# Side-chain replacements in a nanobody against a BrnT family toxin

The target was a bacterial BrnT family toxin.

Target sequence: MSAEFDPKKDAANIKKHGVSLAEGDGVLNDPLALTVEDVAAEGEQRFVTIGMNTFGSLMVVIHTPRGRGSRVISARKADPTEKRDYEKNV

Starting nanobody: QWQLVESGGGLVQAGGSLRLSCTASGFALSNFDNGWYRQTAGNEREWVAFILRNSIRLYADSVKGRFTISRDNAKNTVYLQMNSLKPEDTAVYYCAAIYMGPSMASWGQGTPVTVSS

A model of the two together, with the target as the first chain:
């Protein structure tokens, strides 16, 4: 089951970050992805994941559980520091 | 017995810098993901930066390029170097050690940061 996203948030994410939220689903299926919980999120749980999308770009994705899958809230390319850390430690 | 103690907050003018420290006692920070959060009145705490137990660092969009998280395992301390501070960075800053399990963390008491224009 693919991750869900809000089309209005997708348009905003493309404008802000140059990538579609749909690319977050590829990231969430990366077996080497690393995830930390945003423990202060109120209401639904929120997670931050760093991992590779289907085009080989390292991404940082914010997402929340939805049923058996996830809803992607935000997605961006990892910056050079994040990429260096990931390449050294994953 | 597990404690986190933040320090380094204060008043600084816009464009200035501060370095926050968070020292753990009773447990090793390196066994957990660590984070800095901030909170303004009437709002939820928002994450600022994470450093994972394998040393990968992640930043919120609003602070990327200005803030740097780091950890010194020998001192059992996590740091937040805050540069190019803006009035919008005014908040109480909290450090966290993040457990496995939903919404489980140890928190410090917070250190206030005020950025004047």
């Amino acid at each position: 089951m693919s991750a869900e996203f809000d089309p209005k948030k997708d348009a905003a994410n493309i404008k802000k970050h140059g990538v579609s939220l749909a690319e977050g689903d590829g990231v969430l299926n990366d077996p080497l992805a690393l995830t930390v919980e945003d423990v202060a999120a109120e209401g639904e749980q929120r997670f931050v994941t760093i991992g590779m999308n289907t085009f080989g770009s390292l991404m940082v994705v914010i997402h929340t559980p939805r049923g058996r899958g996830s809803r992607v809230i935000s997605a961006r390319k990892a910056d050079p520091t994040e990429k260096r850390d990931y390449e050294k430690n994953v | 017995q597990w404690q986190l103690v933040e320090s380094g907050g204060g008043l600084v003018q816009a464009g200035g810098s501060l370095r926050l420290s968070c020292t753990a006692s009773g447990f090793a920070l390196s066994n957990f993901d660590n984070g800095w959060y901030r909170q303004t009145a009437g709002n939820e705490r928002e994450w600022v930066a994470f450093i994972l137990r394998n040393s990968i660092r992640l930043y919120a969009d609003s602070v990327k390029g200005r803030f740097t998280i780091s950890r010194d395992n020998a001192k059992n301390t996590v740091y937040l170097q805050m540069n190019s501070l803006k009035p919008e960075d005014t908040a109480v800053y909290y450090c966290a050690a993040i457990y496995m399990g939903p919404s489980m963390a140890s928190w410090g008491q917070g250190t206030p940061v005020t950025v004047s224009s």

All structures here were computed, and each outcome reflects a prediction about the interface rather than a measured affinity.

## CDR2 and the target's strands

The first mutant made the replacements L58N in CDR2 and P102A in CDR3 of the starting nanobody, which served as the reference until a mutant outranked it. Computed binding went down sharply. L58 had rested against target I50, whereas P102 only grazed target E37 and Q45. The mutant could not be placed reliably on the target. Losing a hydrophobic contact seemed the likelier cause, though the replacements were not separated.

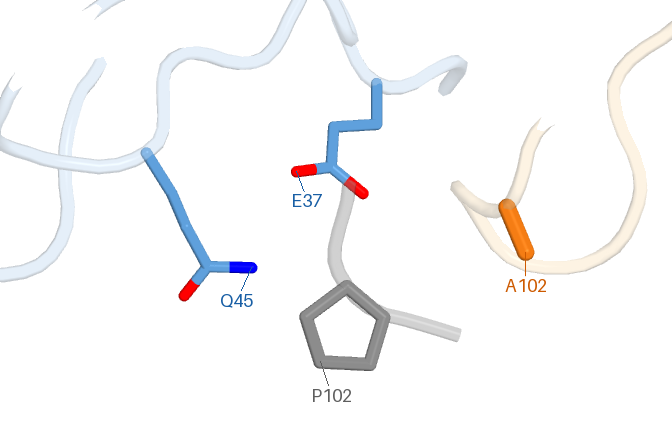
P102A near target E37 and Q45, overlaid on the reference pose, with the old side chain gray, the new one orange and target residues blue. Dashes in these pictures mark polar contacts in a single prediction; only those that persist from model to model count as bonds in the text.

Combining L58H with Y59Q in CDR2 gave a large predicted loss. The leucine beside target I50 was again replaced by something more polar, and no dependable binding mode emerged. Y59 had hydrogen-bonded to target R76 and E82 through its backbone, which glutamine could in principle also do, so suspicion fell more on position 58.

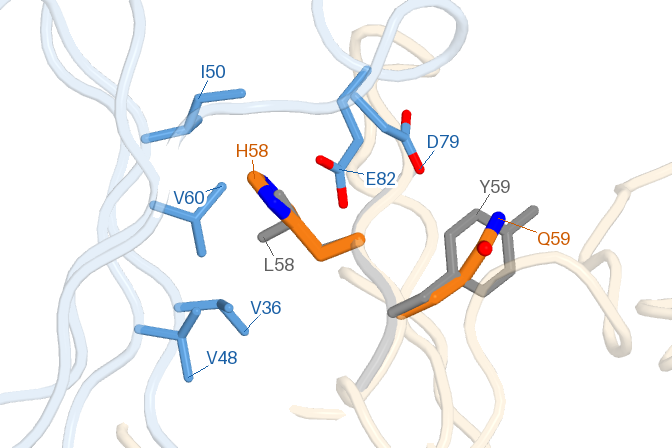
L58H and Y59Q on the reference pose, near target V48, I50, D79 and E82.

F50R, alone in CDR2, was expected to reduce affinity greatly. The phenyl ring had covered V36 and V48 on the target's strands. Arginine's contacts remained uncertain, but two valines offer nothing to compensate for burying a charge.

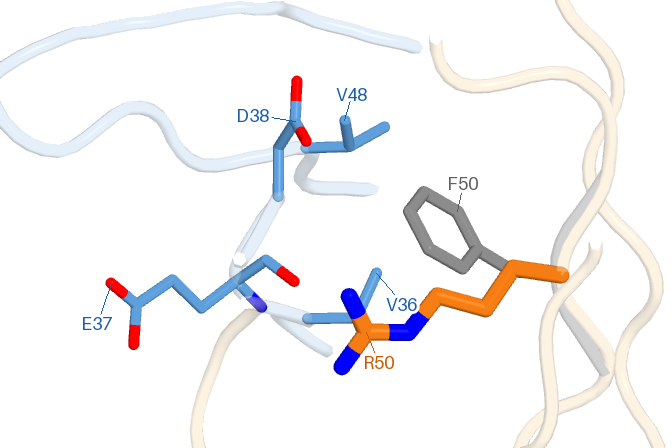
F50R on the reference pose, with target V36, E37, D38 and V48.

With N54F and L58Y together, computed binding fell steeply. N54 had touched N89 on a target helix, and L58 had met target I50. Two aromatic rings may have been too bulky for these sites, although the modelled complex was too uncertain to show a clash.

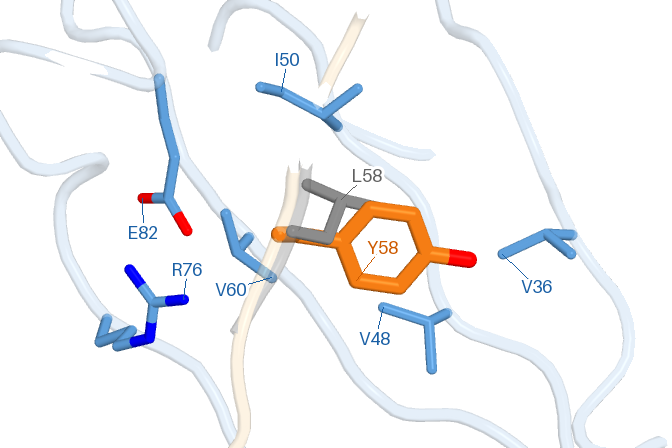
L58Y overlaid on the reference, among target V36, V48, I50, V60, R76 and E82.

The single replacement N54D brought a large predicted loss. Aspartate is nearly the same shape as the asparagine that lay against target N89, which pointed to charge or a lost hydrogen-bond donor. That helix also carries target E82 and D85, so repulsion was plausible, but there was no trustworthy pose to check.

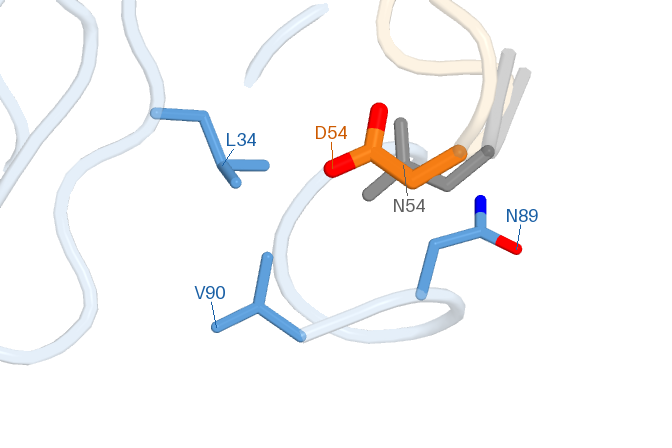
N54D on the reference pose, beside target L34, N89 and V90.

Computed binding also went far down for the CDR2 pair I56Y and Y59F. I56 had nestled among target L34, D85, Y86 and N89, where a strand meets a helix. The mutant's placement was unresolved. Tyrosine may have crowded that niche, while Y59F removed only a hydroxyl from a residue that bonded through its backbone.

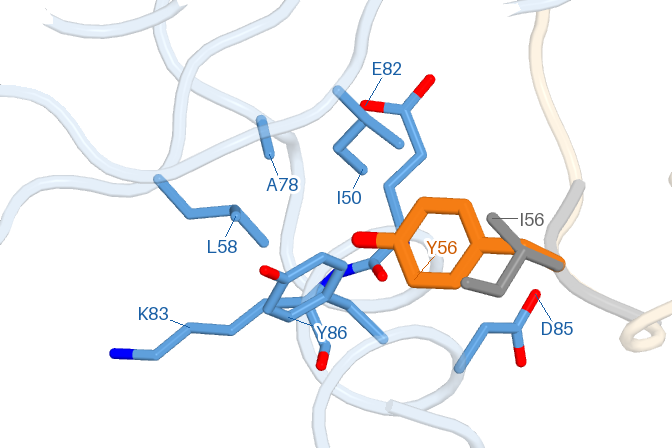
I56Y on the reference pose, with target I50, E82, D85 and Y86.

## The CDRs around target V36 and V39

D33L in CDR1 was expected to reduce affinity, though less severely than the preceding mutants. D33 had leaned on target V36, so leucine might have seemed a better chemical match. The mutant had no well-defined pose, however, and the contacts did not explain the loss.

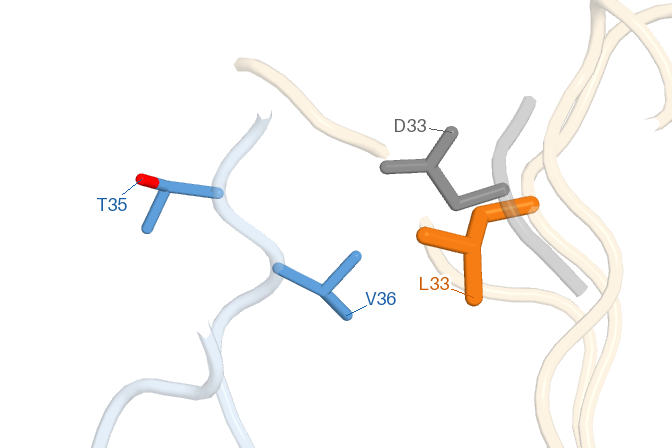
D33L beside target T35 and V36.

Pairing S55I in CDR2 with I98R in CDR3 produced a predicted loss. S55 had only brushed target D85 and N89, while I98 sat against V39 in a target loop. Trading that nonpolar contact for a charged group may have been costly, even with target E37 nearby. The new contacts were uncertain, and S55I could have contributed.

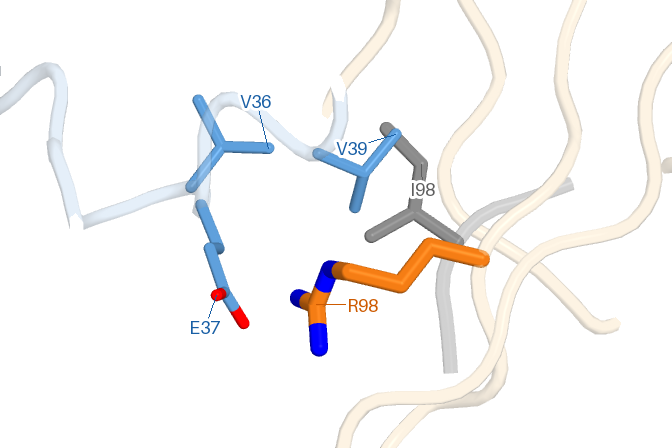
I98R near target V36, E37 and V39.

L58Y by itself sent computed binding far down. The leucine contact with target I50 gave way to an unsettled complex, so this replacement was damaging even without N54F. Asparagine, histidine and tyrosine had all appeared here in heavy predicted losses, consistent with a site that favored a medium-sized aliphatic side chain.

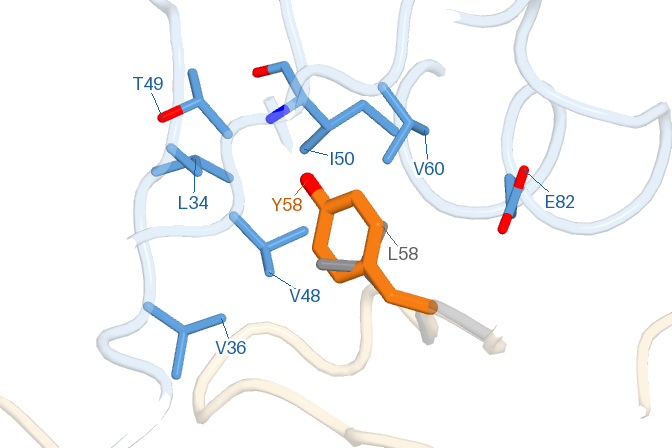
L58Y on the reference pose, with target L34, V36, V48, I50 and V60.

A large predicted loss followed from L52D in CDR2 plus M104I in CDR3. L52 had lain across target L34 and V36, while M104 scarcely reached target V39. No reliable arrangement was found for the mutant. Stripping water from a carboxylate to set it against hydrocarbon is costly, making L52D the more probable cause.

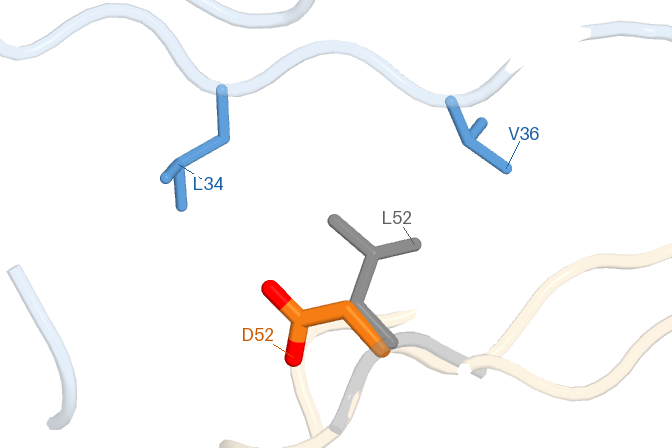
L52D overlaid on the reference, facing target L34 and V36.

F50V was expected to reduce affinity substantially. Valine kept the position hydrophobic, yet the mutant could not be positioned with confidence. Read alongside F50R, this suggested that covering target V36 and V48 took the reach and flat surface of the ring as well as its nonpolar character.

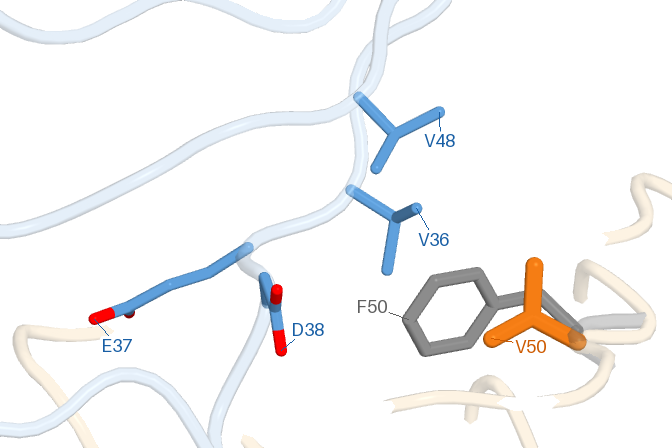
F50V with target V36, E37, D38 and V48.

For I56K in CDR2 with S103I in CDR3, computed binding dropped a long way. Lysine put a charge where I56 had met target L34 and Y86. S103 had hydrogen-bonded to target E37 through both backbone and hydroxyl, and isoleucine replaced that hydroxyl with branched bulk. Either change could have hurt, and the uncertain pose did not distinguish them.

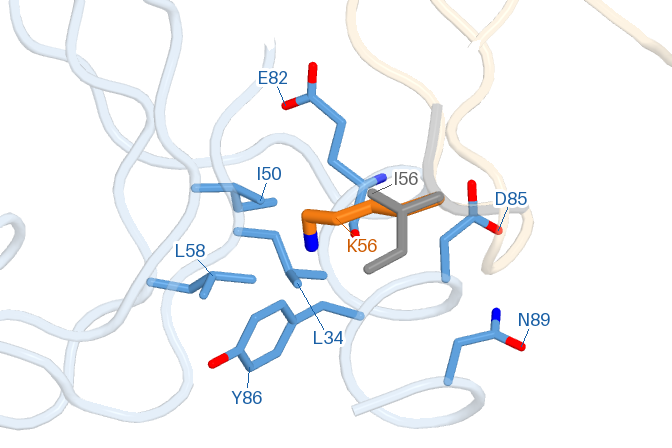
I56K on the reference pose, among target L34, I50, D85, Y86 and N89.

## The rim near target E37, E82 and N89

S55T in CDR2 with S103G in CDR3 gave a predicted gain and became the reference. T55 skimmed target D85 and N89 much as serine had. G103 lost the side-chain hydrogen bond to target E37 but kept the backbone one, and nanobody D61 gained packing against target H17. Glycine may have let CDR3 settle more comfortably, but the contacts did not clearly explain the gain or assign it to either replacement.

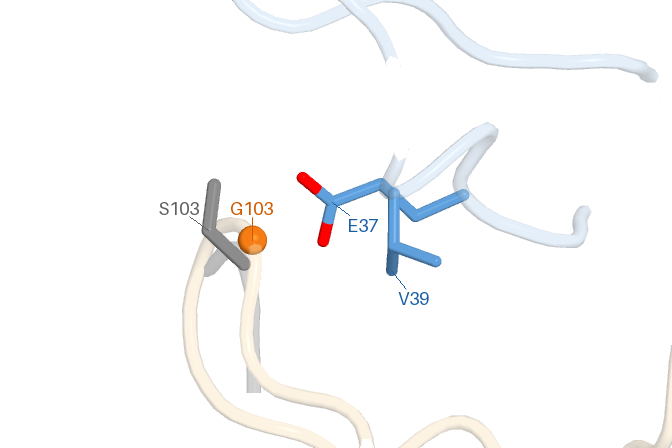
S103G beside target E37 and V39.

On that background, P102A and G103M drove computed binding well below the reference. The proline's faint contacts with target E37 and Q45 disappeared, and A102 found no consistent partner. M103 only grazed those two residues and lacked glycine's backbone hydrogen bond to E37. Together the replacements may have reshaped CDR3 away from the target.

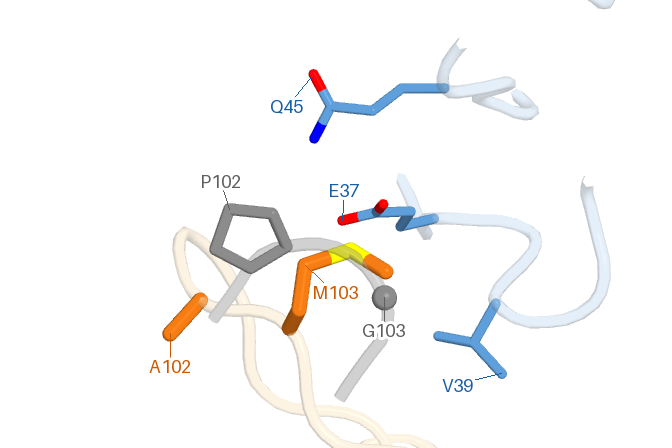
G103M and P102A near target E37, V39 and Q45.

Y59K in CDR2 was expected to enhance affinity and was carried forward. Lysine preserved the backbone hydrogen bonds to target R76 and E82 and added salt bridges to target D79 and E82, which probably accounted for the gain. Neighboring contacts shifted too. Nanobody L52 gained packing on target L34 and T35, and R53 reached target L34. Meanwhile, nanobody I56 left target L34, K64 stopped packing against target R76, and N54 lost a backbone hydrogen bond to target N89.

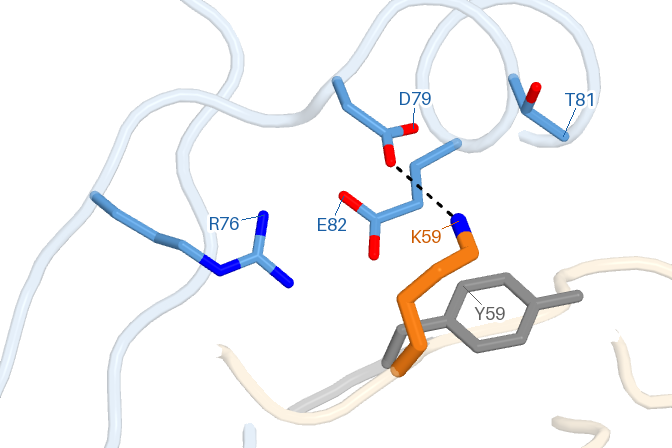
Y59K with target R76, D79, T81 and E82.

When T55G in CDR2 and M104K in CDR3 were added, computed binding went up, and both were kept. M104 had hardly touched target V39, whereas K104 lay along target E37 and formed a salt bridge with it. G55 gave up a hydrogen bond to target N89 that T55 had made in the current reference. Nanobody W47 gained contact with target D38, while L52, R53 and I56 lost contacts with target T35, L34 and I50, respectively. The new charge pair was an appealing explanation, but neither replacement was tested alone.

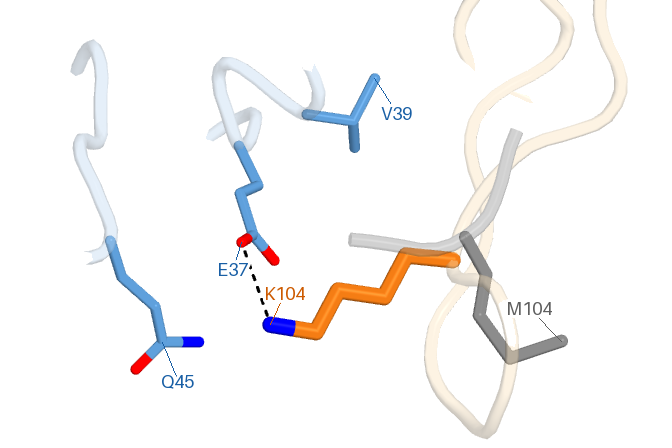
M104K near target E37, V39 and Q45.

## The whole interface

That mutant was the best overall. It differed from the start by S55G, Y59K, S103G and M104K, with a large predicted gain and a confidently modelled interface.

Final nanobody: QWQLVESGGGLVQAGGSLRLSCTASGFALSNFDNGWYRQTAGNEREWVAFILRNGIRLKADSVKGRFTISRDNAKNTVYLQMNSLKPEDTAVYYCAAIYMGPGKASWGQGTPVTVSS

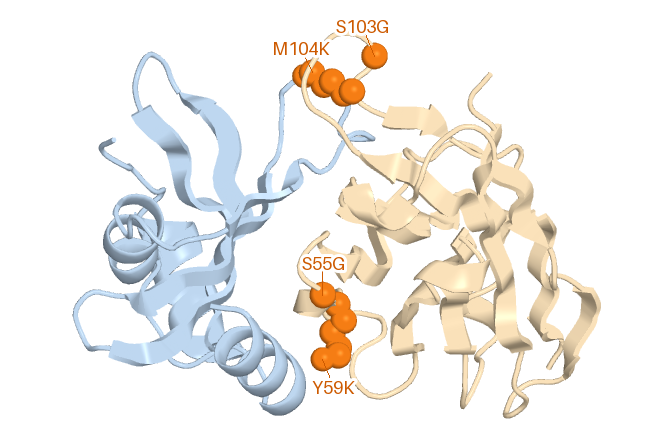
The final complex, with the target pale blue, the nanobody pale orange and side chains that differ from the start as orange spheres.

The predictions favored a hydrophobic CDR2 center: an aromatic ring at 50 over target V36, leucine at 52 against target L34 and V36, leucine at 58 on target I50, and isoleucine at 56 against the helix around target Y86. The evidence was firmest at 50 and 58, where single replacements were tested. Nanobody Y37, I98, A105 and W107 surrounded target V39, although only I98 among them was varied.

Around that center, the models favored complementary charge, with lysine at 59 near target D79 and E82 and, less certainly, lysine at 104 beside target E37. Salt bridges also persisted from the unvaried nanobody E44 to target R46, R57 to target D85, and D61 to target K16 and R76. Small residues at 55 and 103 accompanied the predicted gains.

The predictions disfavored shrinking or charging F50, polar or aromatic residues at 58, aspartate at 54 and leucine at 33. On the evidence of paired replacements only, they also argued against charge at 52, 56 or 98 and bulk at 103. Added positive charge went with better computed binding where it paired with an acidic target residue and left the nanobody's main hydrophobic side chains in place.